Side-chain changes in a minibinder against eIF5A

The target was eukaryotic translation initiation factor 5A from Tetrahymena thermophila.

Target sequence: MSGKKHYQQGESGSSFTYPMQVANVKQNDYAILKGFPCLVTEITTGKGGKCGHIKAYIIGIDIFTGKKYEELCPILHNIEIPFVKKYELQLIGISDDDYLTLLIENGEIKEDIKLPDDEPQLVEKLKADFDNQKDIIVSIIQAMGQEKVISYREIVN

Starting binder sequence: DDEEDYRRIRALFREAIRYYHRGDSAAAMRTALETLRALHEVSERRGVRPGSLRNPRMRAFFLFLRKYVERYAPDVGVDLDDVADLLRD

All structures and binding effects described here were computed, not measured.

The first step changed binder phenylalanine 13 and tyrosine 20 to tryptophan. The variant was expected to be a far weaker binder than its parent, the best design so far. Phe13 had rested against target Ile92, and Tyr20 had hydrogen-bonded to target Glu111. No reliable pose emerged, perhaps because the larger rings did not fit.

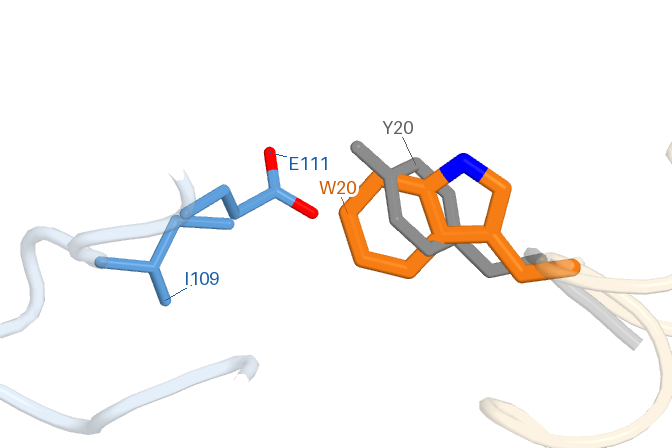
Tyrosine 20 to tryptophan near target Ile109 and Glu111, with the old side chain gray, the new one orange and target residues blue. The close-ups each come from a single predicted structure, whose polar contacts are dashed; the discussion ignores those that don't recur across predictions.

Changing arginine 10 to glutamate, arginine 57 to valine and phenylalanine 61 to tryptophan also gave a far weaker predicted binder. The parent's Arg10 had formed a salt bridge with target Asp135, while Arg57 met target Gln90, Ile155 and Asn157, and Phe61 covered target Leu103. Glutamate may have repelled the aspartate, but no trustworthy pose was available to check.

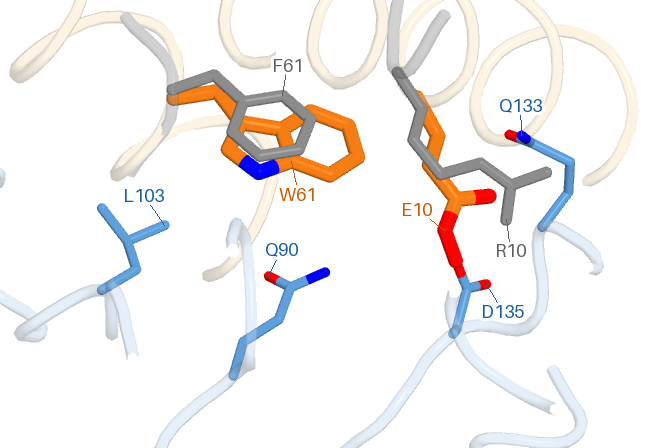
Arginine 10 to glutamate and phenylalanine 61 to tryptophan, with target Gln90, Leu103, Gln133 and Asp135.

Next came phenylalanine 13 to glutamine, isoleucine 17 to tyrosine and phenylalanine 61 to tyrosine. A much weaker binder was expected. The original side chains had made hydrophobic contacts with target Ile92 and Leu103, a surface that more polar replacements may have suited poorly. The variant could not be placed with confidence.

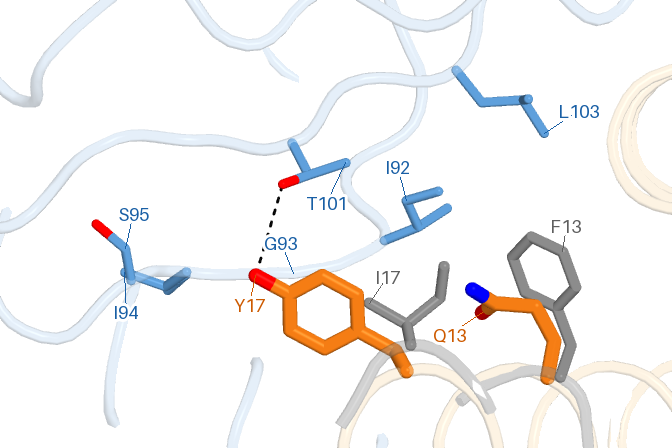
Isoleucine 17 to tyrosine and phenylalanine 13 to glutamine, near target Ile92, Thr101 and Leu103.

With arginine 10 changed to asparagine and isoleucine 17 to leucine, the design was expected to be a weaker binder. Leu17 still touched target Ile92, but Asn10 exchanged contacts with target Gln133 and Asp135 for a hydrogen bond to target Gln90. Binder Arg14 also lost its salt bridge, and Tyr20 and His21 their hydrogen bonds, suggesting a wider loosening. The starting design remained the parent.

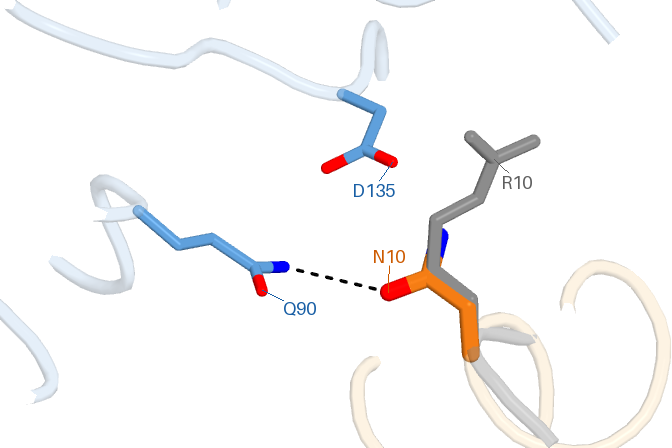
Arginine 10 to asparagine near target Gln90 and Asp135, with the parent overlaid on the new pose.

The following step changed arginine 10 to lysine and tyrosine 20 to arginine, and was expected to give a stronger binder. Lys10 preserved the salt bridge to target Asp135 and the hydrogen bond to the backbone of target Gln133. Arg20 replaced a neutral hydrogen bond to target Glu111 with a salt bridge. That charge pair plausibly helped, although neither change was tested alone. Both were carried into the new parent.

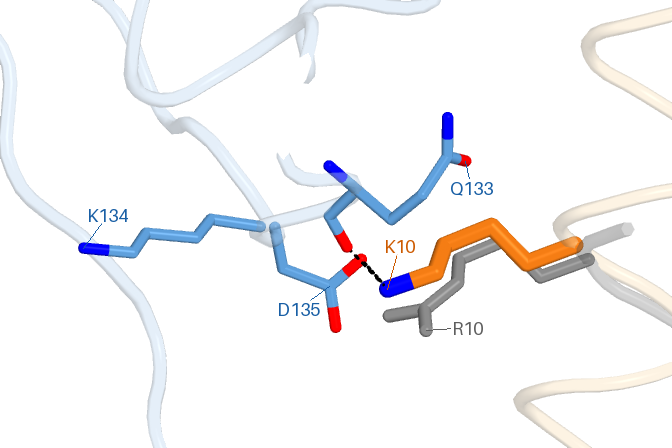
Arginine 10 to lysine beside target Gln133, Lys134 and Asp135.

Tyrosine 6 to serine, alanine 60 to serine and phenylalanine 64 to methionine together made a far weaker predicted binder. The short Ser6 lost tyrosine's hydrogen bond to target Asp135, and Ser60 left target Leu103 and Glu105. As the pose shifted, Met64 kept target Leu103 but traded target Gly107 and Ile109 for Gln90 and Ile92. The two rings may have helped hold the binder in register.

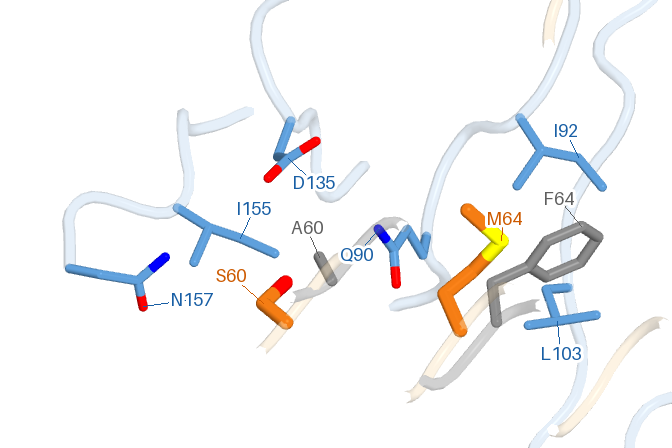
Phenylalanine 64 to methionine and alanine 60 to serine near target Gln90, Ile92, Leu103 and Ile155, with the parent overlaid on the new pose.

After changing tyrosine 6 to lysine, lysine 10 to glutamine and arginine 14 to aspartate, expected binding was about the same. All three positions had engaged target Asp135. In a different pose, Lys6 lay against target Gln133, Gln10 touched target Phe130 and hydrogen-bonded to the backbone of target Ile92, and Asp14 grazed target Gly93. The new arrangement apparently compensated, but the parent was retained.

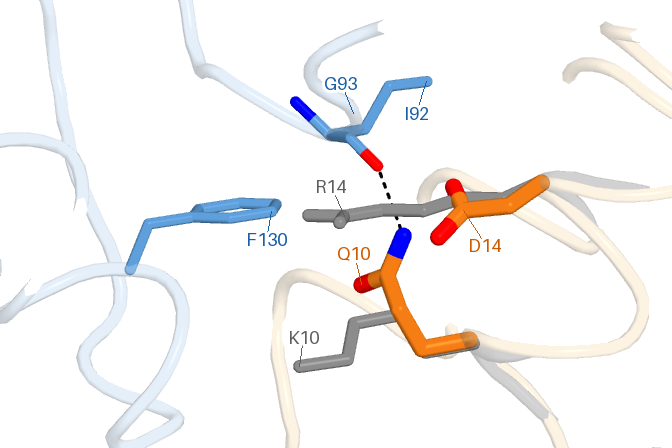
Arginine 14 to aspartate and lysine 10 to glutamine near target Ile92, Gly93 and Phe130, with the parent overlaid on the new pose.

Another step combined phenylalanine 13 to tyrosine, arginine 14 to glutamate and arginine 57 to glutamine. The prediction was a far weaker binder. Both arginines had formed salt bridges with target Asp135 in this parent, and Phe13 had contacted target Ile92. Lost charge pairing or a hydroxyl on a nonpolar surface could have contributed, though the pose was too uncertain to tell.

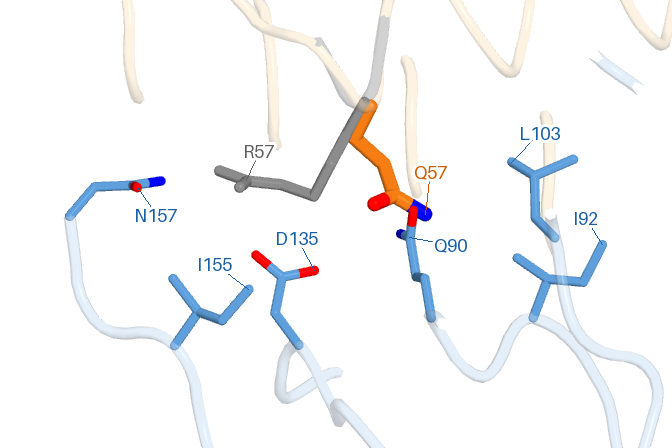
Arginine 57 to glutamine near target Gln90, Asp135, Ile155 and Asn157, with the variant overlaid on the parent's pose.

Changing glutamate 3 to isoleucine, arginine 57 to asparagine and phenylalanine 64 to tyrosine was expected to yield a much weaker binder. Ile3 found no lasting partner, the short Asn57 reached only target Gln90, and Tyr64 lost target Leu103. Binder Ile17 and Phe61 also came away from target Ile92 and Leu103, so poorer hydrophobic packing was a likely cost.

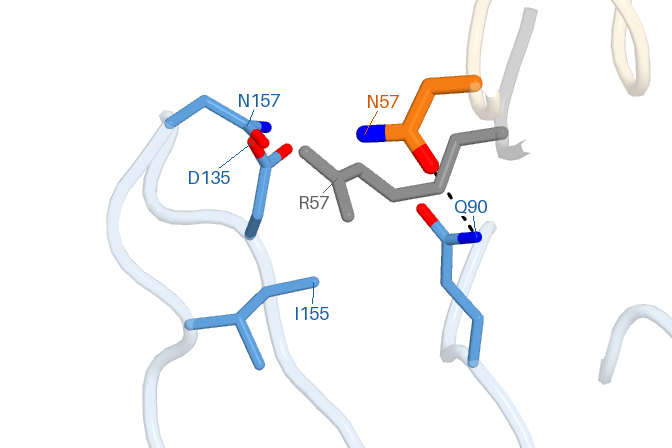
Arginine 57 to asparagine with target Gln90, Asp135, Ile155 and Asn157.

Lysine 10 to proline, arginine 20 to leucine and alanine 60 to proline produced a weaker predicted binder. Positions 10 and 20 lost their salt bridges to target Asp135 and Glu111, while Pro60 kept alanine's contacts with target Leu103 and Glu105. Proline lacks a backbone hydrogen-bond donor, so it may also have strained the binder's first and third helices.

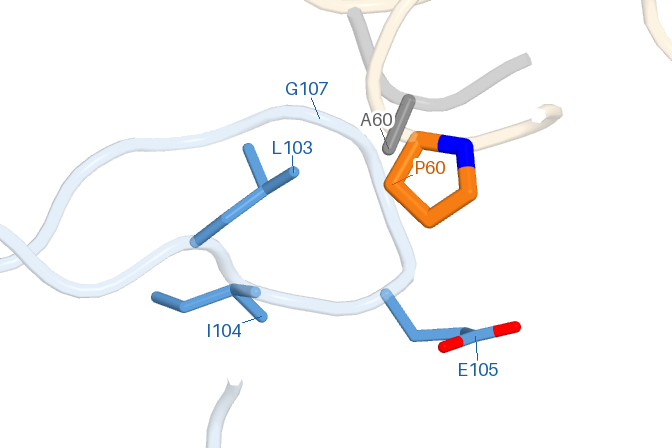
Alanine 60 to proline beside target Leu103, Ile104, Glu105 and Gly107.

The next step changed arginine 7 to glutamine, alanine 11 to arginine and phenylalanine 13 to leucine. This variant was expected to be a stronger binder. Positions 7 and 11, previously without steady partners, now brushed target Gln133, and Leu13 kept the contact with target Ile92. Binder Glu3, Ile17 and His21 gained contacts with target Asn157, Thr101 and Ser95, respectively. The smaller leucine may have let the first helix settle, but its effect was not isolated. All three changes entered the parent.

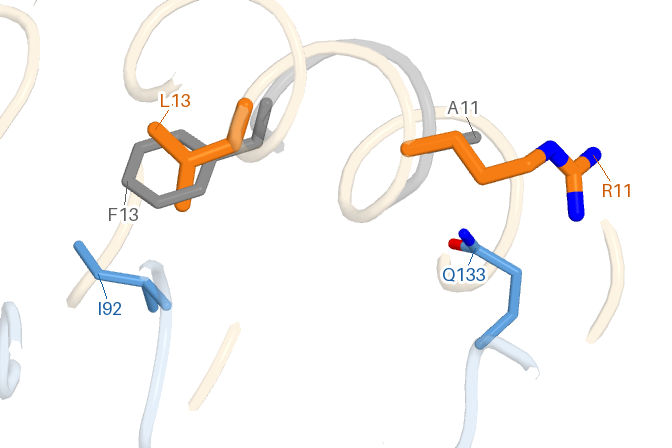
Phenylalanine 13 to leucine and alanine 11 to arginine, with target Ile92 and Gln133.

For arginine 11 to glutamate, arginine 20 to proline and phenylalanine 64 to leucine, the expectation was a far weaker binder. These changes removed the arginine paired with target Glu111 and the ring spanning target Leu103, Gly107 and Ile109, and put proline in a helix. Without a dependable pose, the cause stayed unresolved.

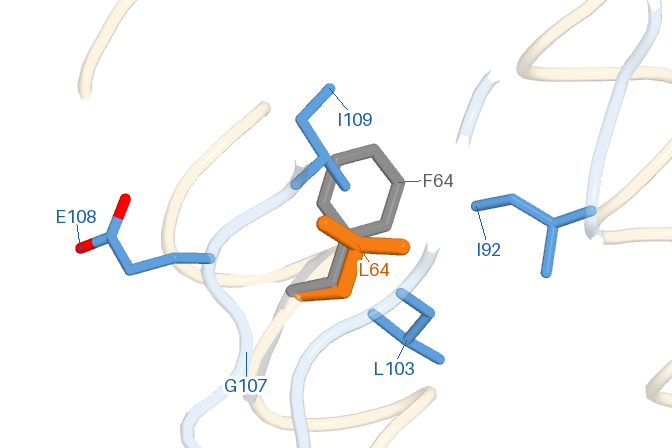
Phenylalanine 64 to leucine near target Leu103, Gly107 and Ile109, with the variant overlaid on the parent's pose.

Changing phenylalanine 61 to tyrosine and proline 74 to arginine left expected binding essentially unchanged. Tyr61 still lay against target Gln90 and Leu103 and added a hydrogen bond to Gln90. Binder Tyr6 lost its own bond to that residue, possibly cancelling the gain. Position 74 had no stable target contact before or after, and neither change was kept.

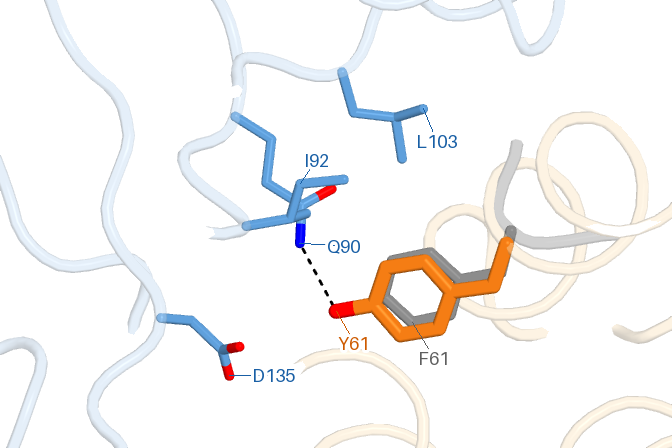
Phenylalanine 61 to tyrosine among target Gln90, Ile92, Leu103 and Asp135.

Arginine 20 to aspartate with histidine 21 to proline was expected to make a weaker binder. Arg20 had paired with target Glu111, while His21 had lain along target Gly93 to Ser95 and hydrogen-bonded to target Thr101. Neither replacement held a contact, consistent with aspartate's unfavorable charge and proline's inability to supply histidine's hydrogen bond.

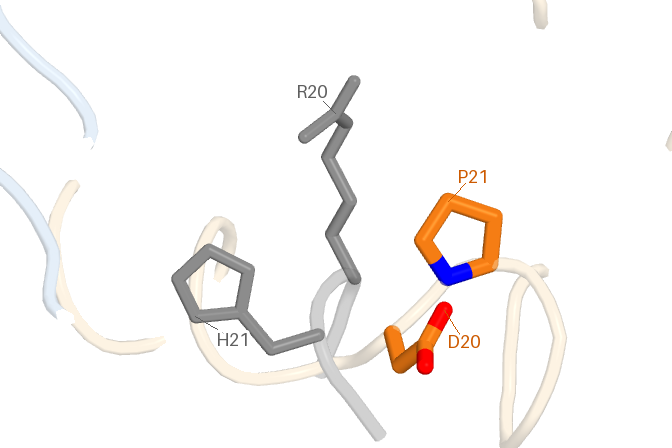
Histidine 21 to proline and arginine 20 to aspartate, with the parent overlaid on the new pose and no target residue near enough to draw.

Phenylalanine 61 to tyrosine was then paired with tyrosine 72 to histidine, giving a predicted binder of similar strength to the parent. Again Tyr61 gained a hydrogen bond to target Gln90 as binder Tyr6 lost one, supporting the idea of an even exchange. Neither residue at position 72 engaged the target steadily, and the parent stayed.

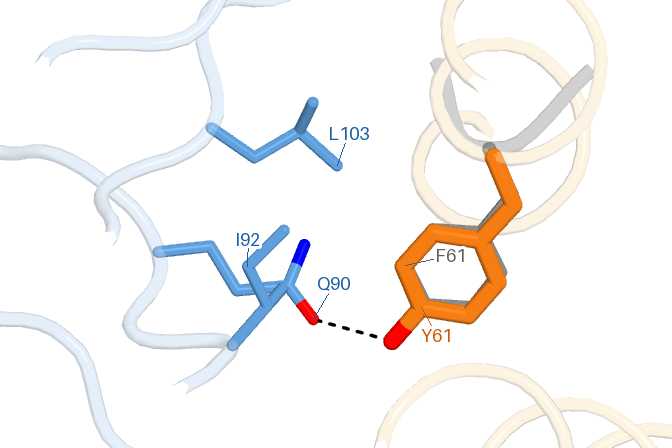
Phenylalanine 61 to tyrosine beside target Gln90, Ile92 and Leu103.

The best design carried Gln7, Lys10, Arg11, Leu13 and Arg20. It had a confidently modelled interface and was expected to be a far stronger binder than the starting design.

Final binder sequence: DDEEDYQRIKRLLREAIRYRHRGDSAAAMRTALETLRALHEVSERRGVRPGSLRNPRMRAFFLFLRKYVERYAPDVGVDLDDVADLLRD

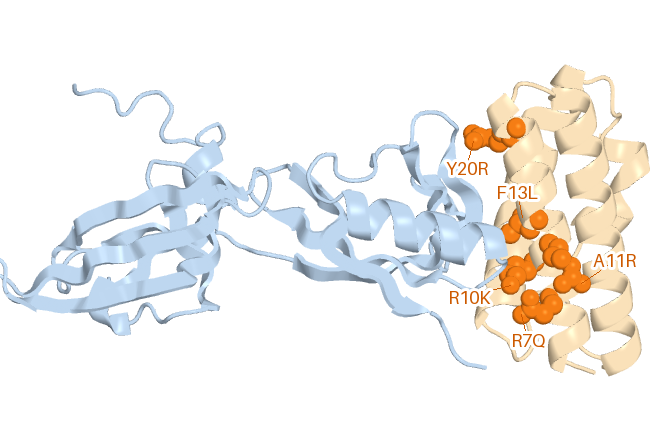
The final complex, with the target pale blue, the binder pale orange and side chains that differ from the start as orange spheres.

Overall, the predictions favored nonpolar side chains over the target's strands: binder Leu13 and Ile17 on target Ile92, and binder Ala60, Phe61 and Phe64 around target Leu103, with tyrosine tolerated at 61. Around that patch they favored positive charges facing acids, with binder Lys10, Arg20 and Lys67 meeting target Asp135, Glu111 and Glu108, respectively. Binder Tyr6, Arg14 and His21 supplied hydrogen bonds, and the long Arg57 reached target Gln90 and Ile155.

Because changes always came in groups, the warnings about single positions remained inferences. The predictions disfavored larger or polar residues at binder position 13, acidic or aliphatic residues at 20, replacement of Arg57 or Phe64, and proline within the contacting helices. Giving up the positive charges at 10 and 14 was tolerated only when the binder adopted a different pose.